# A minibinder against a bacterial polyketide cyclase

The target was a bacterial polyketide cyclase: MPRKNPVTPEDSQPRSIVEAYHRAWTGGDVETAMAFVADDVSCRAPGVDLHGKSEYEQFIGGFAPRLTGLVDIASFADGNRVALFYCPQTAVADAAPVAECFTVEGGKIVDSVLIFDRLSFAPPADKA

The starting binder was a helical protein of 91 residues: NPNREYSDAQVEEAFEAIKEFLKRNGYKIPEENEDELREKIREGLADEDVGKGAIIALKATMELADEPLDFIVQMDLFQLLKNVFRRIRAQ

Folding the sequences together gives this model.
């Protein structure tokens, strides 16, 4: 039996919104992903704070083209808060985990916190 | 102030911050691209939204640098640009 039955009260739940956002941008469709993001979104990430949809889009649009693979680890939801754990694979990282904690309001992501070890994603010490 | 004009010295302050940042990270702006970057910095400073203005300068730097910037470098440059633009706009 499929877990996502149309008659459940969770059909528009924050978890499905965040998962659709995640699938879209990790699949290379940043424009579709941004449809789930509020105009006034805030994001805290290592080394940068993002305010507003334009900054948020610049951030994920800069990262998404670098993906060479993806390993999803887990997702959890508690009310309007959703946590994703995954390994985005790039030329410099293949097993480095990332955590994202989202807050959803009115069907849109309004806040996120992104947690990862910058050294795992850092460029080589000098450009070779 | 969306109609505020910024002096050549203020544009140069931001331009020099970008050049020093890029150098520390193993990048450079080729000489033939320097004036175009200054023009984009002035355009970015004129935007009333510091974040949107910083994006203008960030995108220009990414296009005009000698090599594509790594993502972590892009993140750090973006934060630098917002900080520098806030400082200049407060002068």
């Amino acid at each position: 039996m499929p877990r996502k039955n149309p008659v459940t009260p969770e059909d528009s739940q924050p978890r499905s919104i965040v998962e659709a956002y995640h699938r879209a941008w990790t699949g290379g469709d940043v424009e579709t992903a941004m449809a789930f993001v509020a105009d006034d979104v805030s994001c805290r990430a290592p080394g940068v704070d993002l305010h507003g949809k334009s900054e948020y889009e610049q951030f994920i649009g800069g990262f998404a083209p670098r993906l060479t693979g993806l390993v999803d680890i887990a997702s959890f939801a508690d009310g309007n808060r959703v946590a994703l754990f995954y390994c985005p694979q790039t030329a410099v990282a293949d097993a480095a985990p990332v955590a994202e904690c989202f807050t959803v309001e009115g069907g849109k992501i309004v806040d996120s916190v992104l947690i990862f070890d910058r050294l795992s994603f850092a460029p080589p010490a000098d450009k070779a | 102030n969306p109609n505020r004009e910024y002096s050549d010295a203020q544009v140069e302050e931001a331009f020099e911050a970008i050049k020093e940042f890029l150098k520390r990270n193993g990048y450079k702006i080729p000489e033939e691209n320097e004036d175009e970057l200054r023009e984009k910095i002035r355009e970015g400073l004129a935007d009333e939204d510091v974040g949107k203005g910083a994006i203008i300068a960030l995108k220009a730097t990414m296009e005009l640098a000698d090599e594509p910037l790594d993502f972590i470098v892009q993140m750090d440059l973006f934060q630098l640009l917002k900080n520098v633009f806030r400082r200049i706009r407060a002068q």

The site comprised a target helix running through Ser54, Glu55, Gln58, Phe59, Gly62, Phe63 and Arg66, a strand bearing Val48, Asp49 and Leu50, and a stretch from Phe116 to Lys127. Helix 4 of the binder made most of the contacts, through Phe71, Ile72, Met75, Asp76, Phe78, Gln79 and Lys82, while helix 3 lay against target Ser54, Glu55 and Gln58.

All structures and binding outcomes here were computed, not measured. Each variant was made from, and compared with, the best design up to that point, called the parent.

## Helix 4 and the loop before it

The complex formed with the binder bearing E67Q and L81I was predicted to be tighter than with the starting design. Binder Glu67, in a loop, had only grazed target Lys127, and Gln67 made no lasting contact. Position 81 in helix 4 stayed clear of the target as either leucine or isoleucine. These contacts did not explain the gain. Both changes were carried forward.

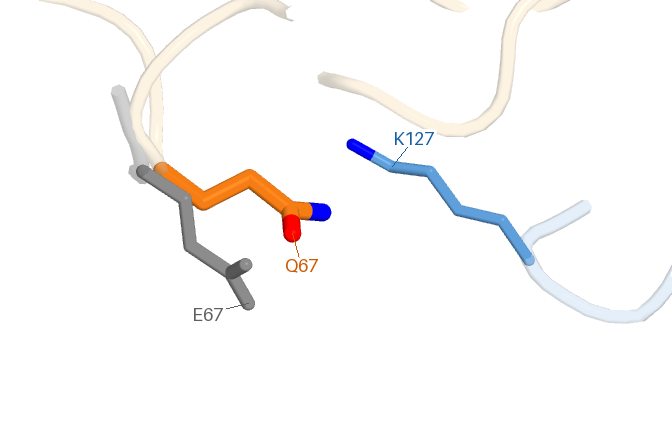
E67Q near target Lys127, with the old side chain gray, the new one orange and target residues blue. Here and below, any dashes link polar atoms that lie close in one sampled model; the discussion ignores those that don't recur across predictions.

With Y27L and F71Y, the binder appeared in the model to bind less tightly than the parent. Loop position 27 had no regular contact before or after. Binder Phe71 lay against target Phe59, Gly62, Phe63 and Arg66, and Tyr71 kept these neighbors while adding a hydrogen bond to the Phe59 backbone. That bond may not have repaid the cost of burying a hydroxyl, although Y27L could also have contributed. The parent was kept.

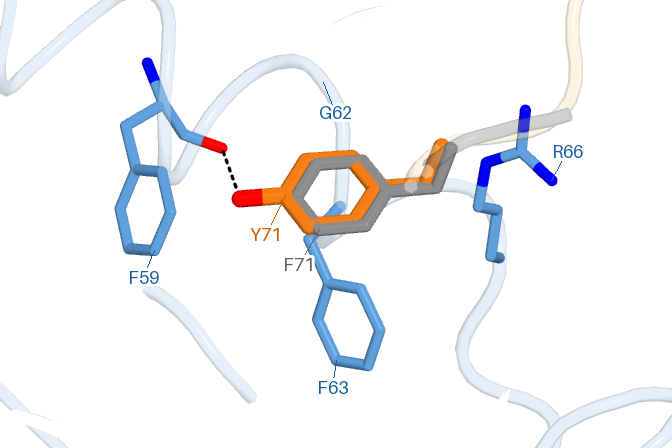
F71Y with target Phe59, Gly62, Phe63 and Arg66.

Variant Q74M/M75L had a far lower predicted affinity and could not be placed reliably on the target. In the parent's helix 4, Gln74 brushed target Gly62 and Arg66, and Met75 rested on target Phe59. Branched leucine may have fitted poorly where flexible methionine had lain, but the two changes were not separated. Both were discarded.

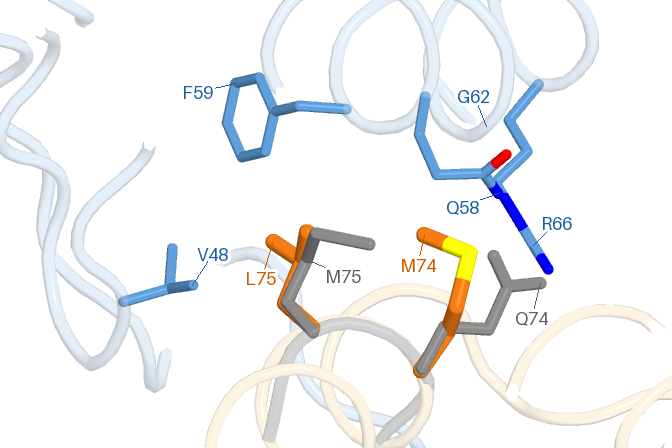
M75L and Q74M laid onto the parent's pose, with target Val48, Gln58, Phe59, Gly62 and Arg66.

## Around target Glu55 and Arg118

The complex with the G51H binder was predicted to be far looser than with the parent. Binder Gly51, in helix 3, had just reached target Glu55. The new histidine hydrogen-bonded to Glu55 and met the target's own His51, but binder Lys52 lost its contact with target Ser54, and binder Asp49 no longer lay near Glu55. A side chain here probably pushed helix 3 off its seat, and glycine was retained.

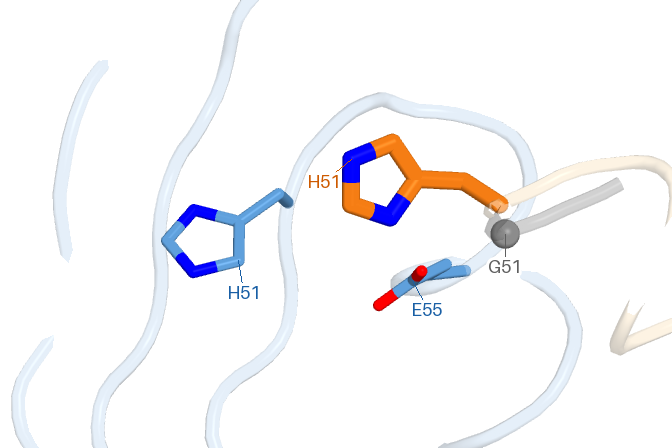
G51H with target His51 and Glu55.

With L69I and D76A, modelled binding was weaker. Binder Leu69, in the loop, had made a backbone hydrogen bond to target Arg66, which Ile69 only skimmed. Ala76 in helix 4 could not replace the salt bridge from Asp76 to target Arg118. Binder Ile72 gained contact with Arg118, and Met75 with target Val48, but these apparently did not make up for the lost polar links. Neither change was kept.

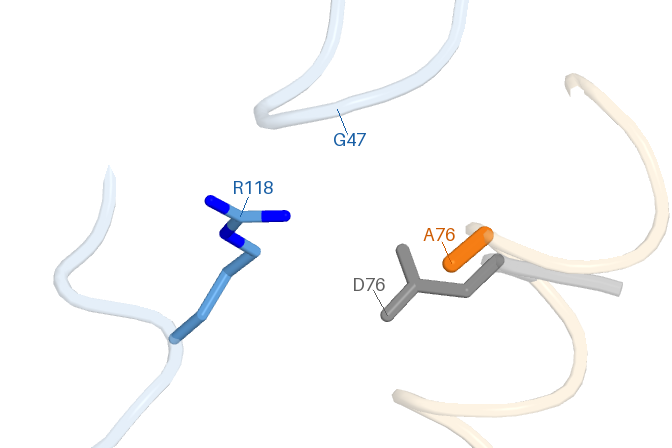
D76A with target Gly47 and Arg118.

Variant E39R had a predicted affinity similar to the parent's. The change reversed a charge in binder helix 2, where neither side chain engaged the target. Binder Ile55 lost contact with target Glu55 at no evident cost. The parent was unchanged.

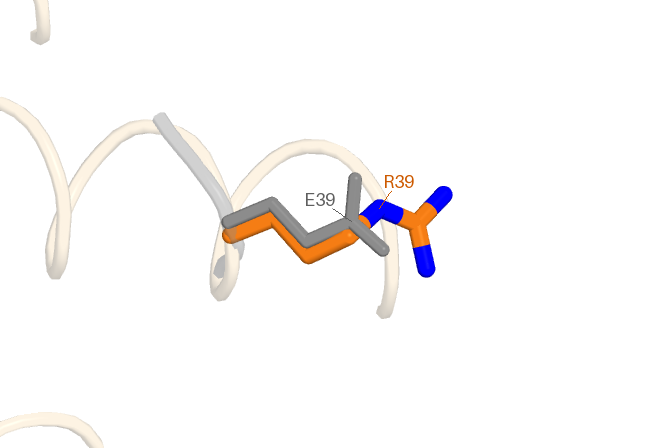
E39R, with no target residue close enough to be drawn.

The complex with the G51K binder was expected to be far looser, and no dependable binding position emerged. Lysine might in principle have paired with target Glu55, beside binder Gly51. Taken with G51H, the result suggested that room mattered more here than complementary charge. Glycine stayed.

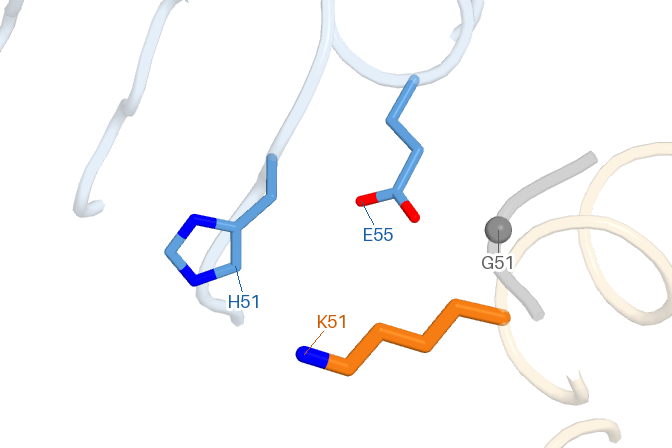
G51K with target His51 and Glu55.

## The aromatic patch and its borders

With D70F and F71E, the binder was predicted to bind far less tightly. Phe70 kept the loop's contact with target Pro123 and also reached target Val92. Glu71, however, touched only Phe63, giving up the ring's contacts with target Phe59, Gly62 and Arg66. A carboxylate is costly to bury among aromatic rings, which made F71E the likelier cause. The variant was dropped.

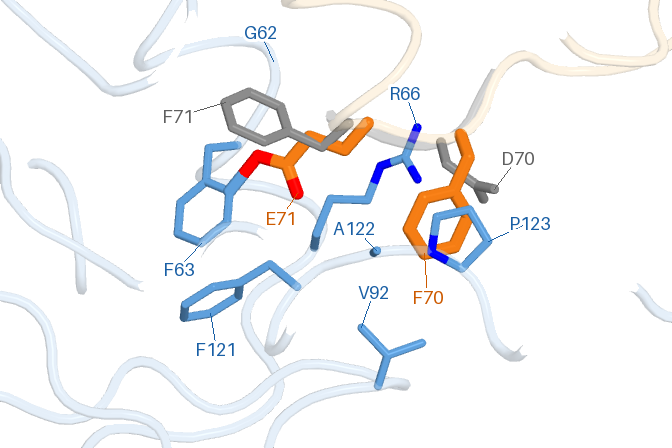
F71E and D70F with target Gly62, Phe63, Arg66, Val92, Phe121, Ala122 and Pro123.

Variant I55Y/K82L had a far lower computed affinity and adopted a different pose. Binder Ile55 had lain against target Ser54, Glu55 and Gln58, while Lys82 had formed a salt bridge with Glu55 and a hydrogen bond to the backbone of target Asp49. Tyr55 instead met target Phe85 and Pro97, and Leu82 met Phe116. Added bulk in helix 3, loss of the charged anchor, or both may have dislodged the binder. The parent remained.

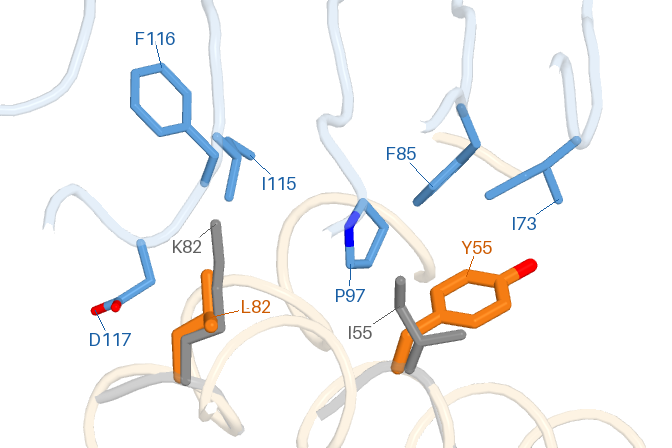
I55Y and K82L, with the old binder laid onto the new pose, near target Phe85, Pro97 and Phe116.

The complex with the binder bearing D70S and I72F was predicted to be far looser. Ser70 still touched target Pro123. Phe72 kept the isoleucine's contacts with target Phe116 and Phe121 and added Arg118, yet binder Lys52 parted from target Ser54, and Ile55 from Gln58. The larger ring may have tilted the binder, though the lost charge at position 70 could also have mattered. Neither change was adopted.

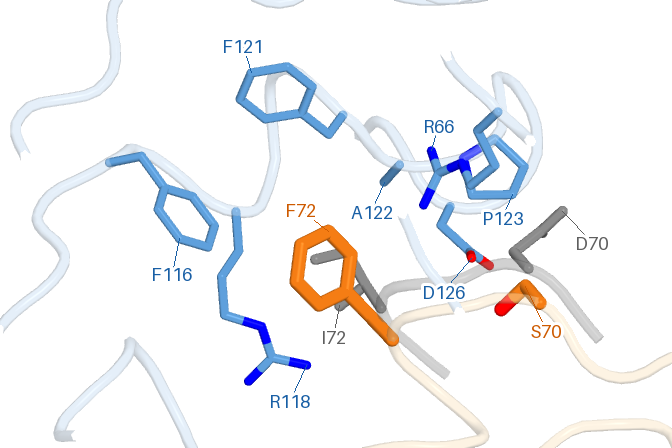
I72F and D70S with target Phe116, Arg118, Phe121 and Pro123.

With F71T and F78H, the binder appeared in the prediction to bind far less tightly. Thr71 touched target Phe63 and hydrogen-bonded to Arg66, but no longer reached Phe59 or Gly62. Further along helix 4, Phe78 had covered target Leu50 and Glu55; His78 hydrogen-bonded to Glu55 but left Leu50. Binder Lys52 also lost target Ser54. The new hydrogen bonds seemed a poor exchange for buried nonpolar surface, and both phenylalanines were retained.

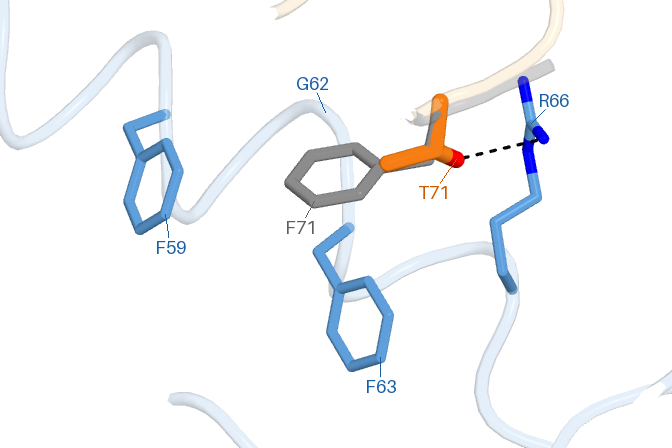
F71T with target Phe59, Gly62, Phe63 and Arg66.

Variant I72V had a lower predicted affinity. Binder Ile72 had nestled against target Phe116 and Phe121, whereas valine, one carbon smaller, made only glancing contact with Arg118, Phe121 and Ala122. It was probably too short to fill the space, so isoleucine stayed.

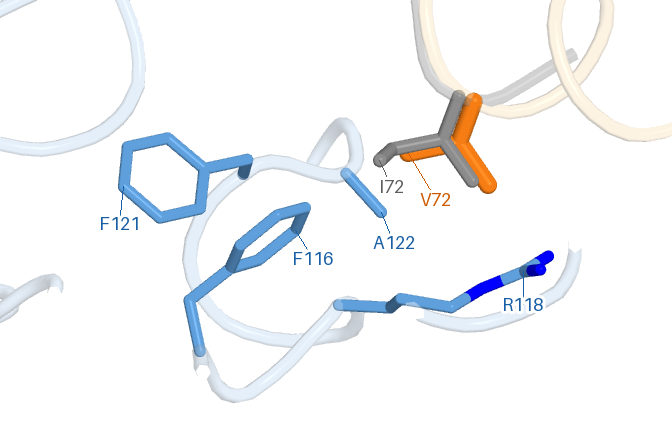
I72V with target Phe116, Arg118, Phe121 and Ala122.

## Helix 4 and its supporting helices

The complex with the binder bearing K23A and V73A was predicted to be tighter than with the parent. Neither position 23 in helix 1 nor position 73 in helix 4 engaged the target, before or after, but binder Gln74 gained a hydrogen bond to target Arg66. Alanine favors helices and may have helped helix 4 settle, though neither change could be credited alone. This variant became the parent.

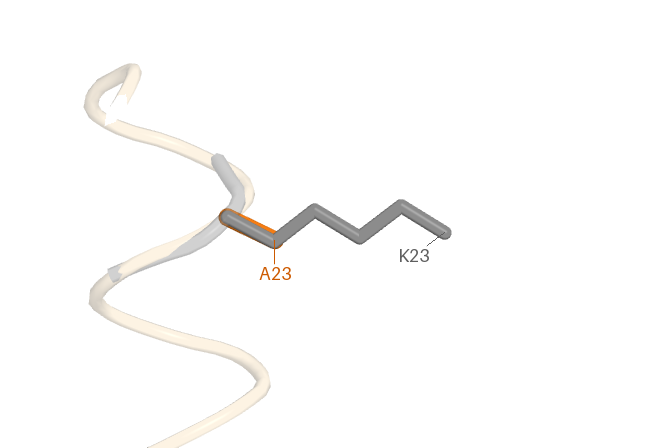
K23A, with no target residue near enough to be shown.

With F71W and M75P, modelled binding was far weaker. Trp71 reached target Phe116 and Phe121 but lost Gly62, and Pro75 kept Phe59 while exchanging Phe116 for Val48. Binder Leu69 and Gln74 lost their hydrogen bonds to target Arg66, and binder Ile72 left Phe121, gaining a backbone hydrogen bond to Arg118. A bulkier ring and a helix-disrupting proline could each have distorted this region. Both were rejected.

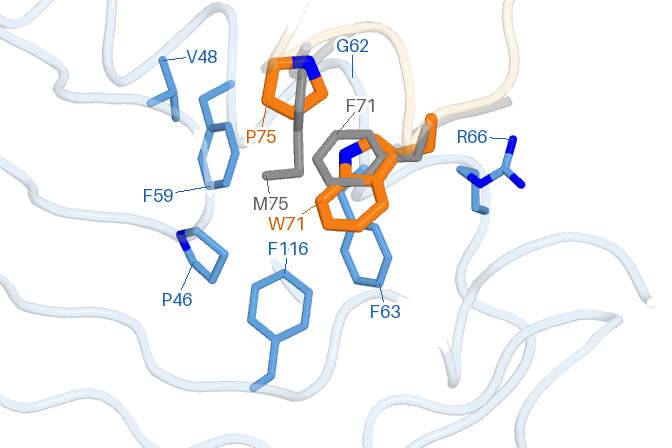
F71W and M75P with target Val48, Phe59, Gly62, Phe63, Arg66 and Phe116.

Variant F71R had a far lower predicted affinity, and its placement on the target was uncertain. This change isolated position 71. Arginine removed the ring that had rested on target Phe59, Gly62 and Phe63 and would have brought a positive charge close to target Arg66, both plausible penalties. Phe71 was kept.

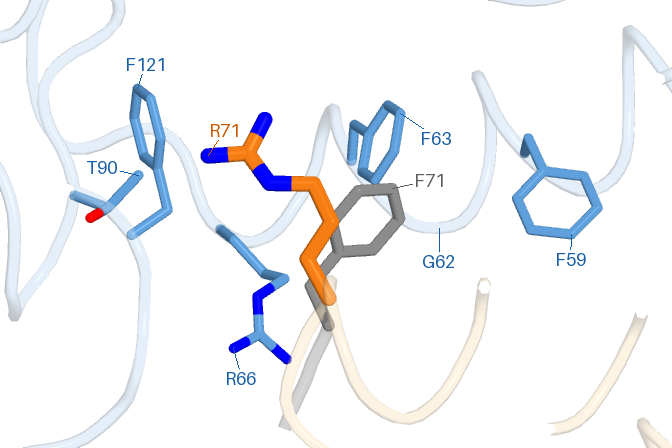
F71R with target Phe59, Gly62, Phe63, Arg66, Thr90 and Phe121.

The complex with the binder bearing M75H and K82V was expected to be far looser, with no trustworthy pose. Histidine put a rigid, polar ring where binder Met75 had met target Phe59 and Phe116. Valine could supply neither of Lys82's polar links, to target Glu55 and the Asp49 backbone. Either loss might have sufficed, and the parent stood.

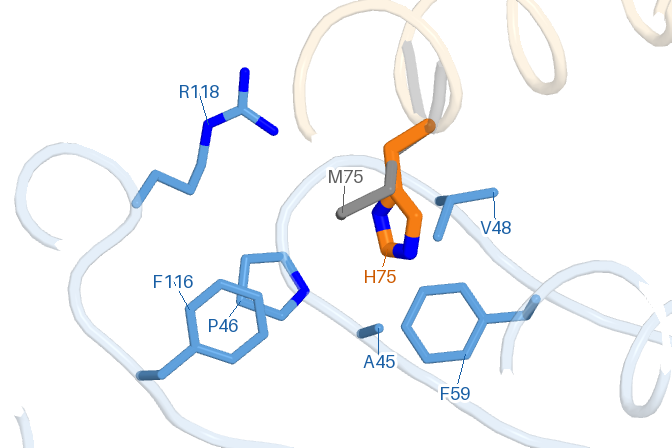
M75H laid onto the parent's pose, with target Val48, Phe59, Phe116 and Arg118.

With G51N and M75V, the binder was predicted to bind far less tightly and found no well-defined position. Asn51 added a side chain at the close approach to target Glu55, while Val75 probably lacked methionine's reach toward target Phe59 and Phe116. The other changes at position 51 suggested that G51N alone could have been enough. The variant was set aside.

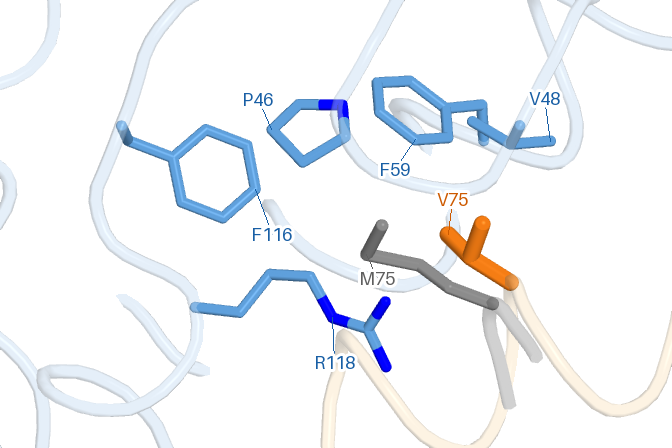
M75V with target Pro46, Val48, Phe59, Phe116 and Arg118.

Variant I55V/K82R had a far lower computed affinity. Arg82 reproduced the lysine's links to target Asp49 and Glu55, while Val55 kept Gln58 but lost Ser54. Binder Lys59 gained contact with Gln58, but binder Gln74 and Gln79 lost their hydrogen bonds to target Arg66 and the Asp49 backbone, respectively. Even conservative changes seemed able to shift the fit, and neither was kept.

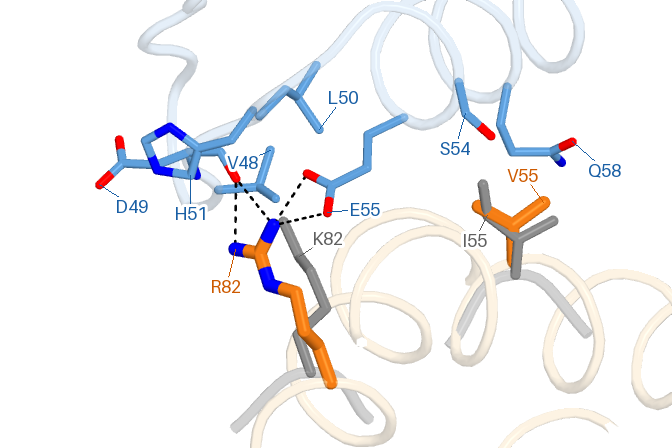
K82R and I55V with target Asp49, Ser54, Glu55 and Gln58.

The complex with the E39R binder, now made from the parent carrying Ala23 and Ala73, was predicted to be tighter. Position 39 in helix 2 again had no sustained contact as glutamate or arginine, so the contacts offered no explanation. Because the same change had been neutral earlier, its benefit may have depended on the background or reflected variation in the prediction. It was carried forward.

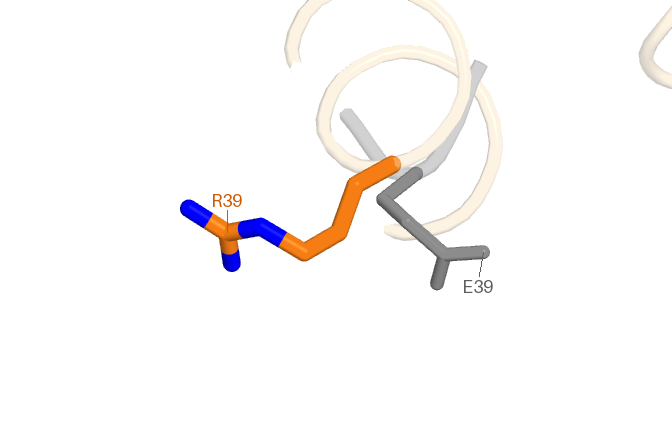
E39R, with no target residue within drawing distance.

## The resulting design

The best design overall combined K23A, E39R, E67Q, V73A and L81I: NPNREYSDAQVEEAFEAIKEFLARNGYKIPEENEDELRRKIREGLADEDVGKGAIIALKATMELADQPLDFIAQMDLFQLIKNVFRRIRAQ

Its predicted binding was far stronger than that of the starting design, and its interface was modelled with confidence. None of the new side chains made a sustained target contact, so they probably acted indirectly. The original anchors remained, joined by a hydrogen bond from binder Gln74 to target Arg66, and by links to target Lys127 from binder Tyr27 (a hydrogen bond) and Asp70 (a salt bridge).

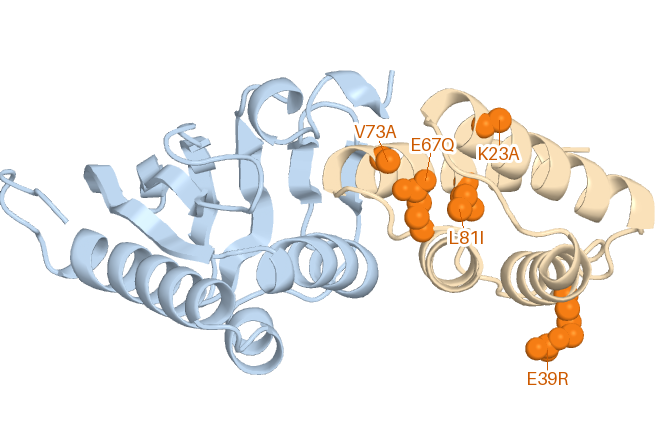
The whole final complex, with the target pale blue, the binder pale orange and side chains that differ from the start as orange spheres.

## What the target wants from a binder

The predictions favored closely fitted nonpolar side chains along binder helix 4: phenylalanine at 71 against target Phe59, Gly62, Phe63 and Arg66, isoleucine at 72 beside Phe121, methionine at 75 among Val48, Phe59 and Phe116, and phenylalanine at 78 over Leu50. In helix 3 they favored glycine at 51 and isoleucine at 55.

Around this core, the favored designs paired binder Asp76 with target Arg118 and Lys82 with Glu55. They also offered hydrogen bonds to target Arg66 from Gln74 and the Leu69 backbone, and to the target Asp49 backbone from Gln79 and Lys82. The evidence was clearest for positions 51, 71 and 72, which were changed singly; other interface positions were changed only in pairs or left untested.

The predictions argued against adding a side chain at 51, placing charge at 71, shortening 72, or trading nonpolar burial for hydrogen bonds. They favored preserving the contact face and seeking gains in the residues around it.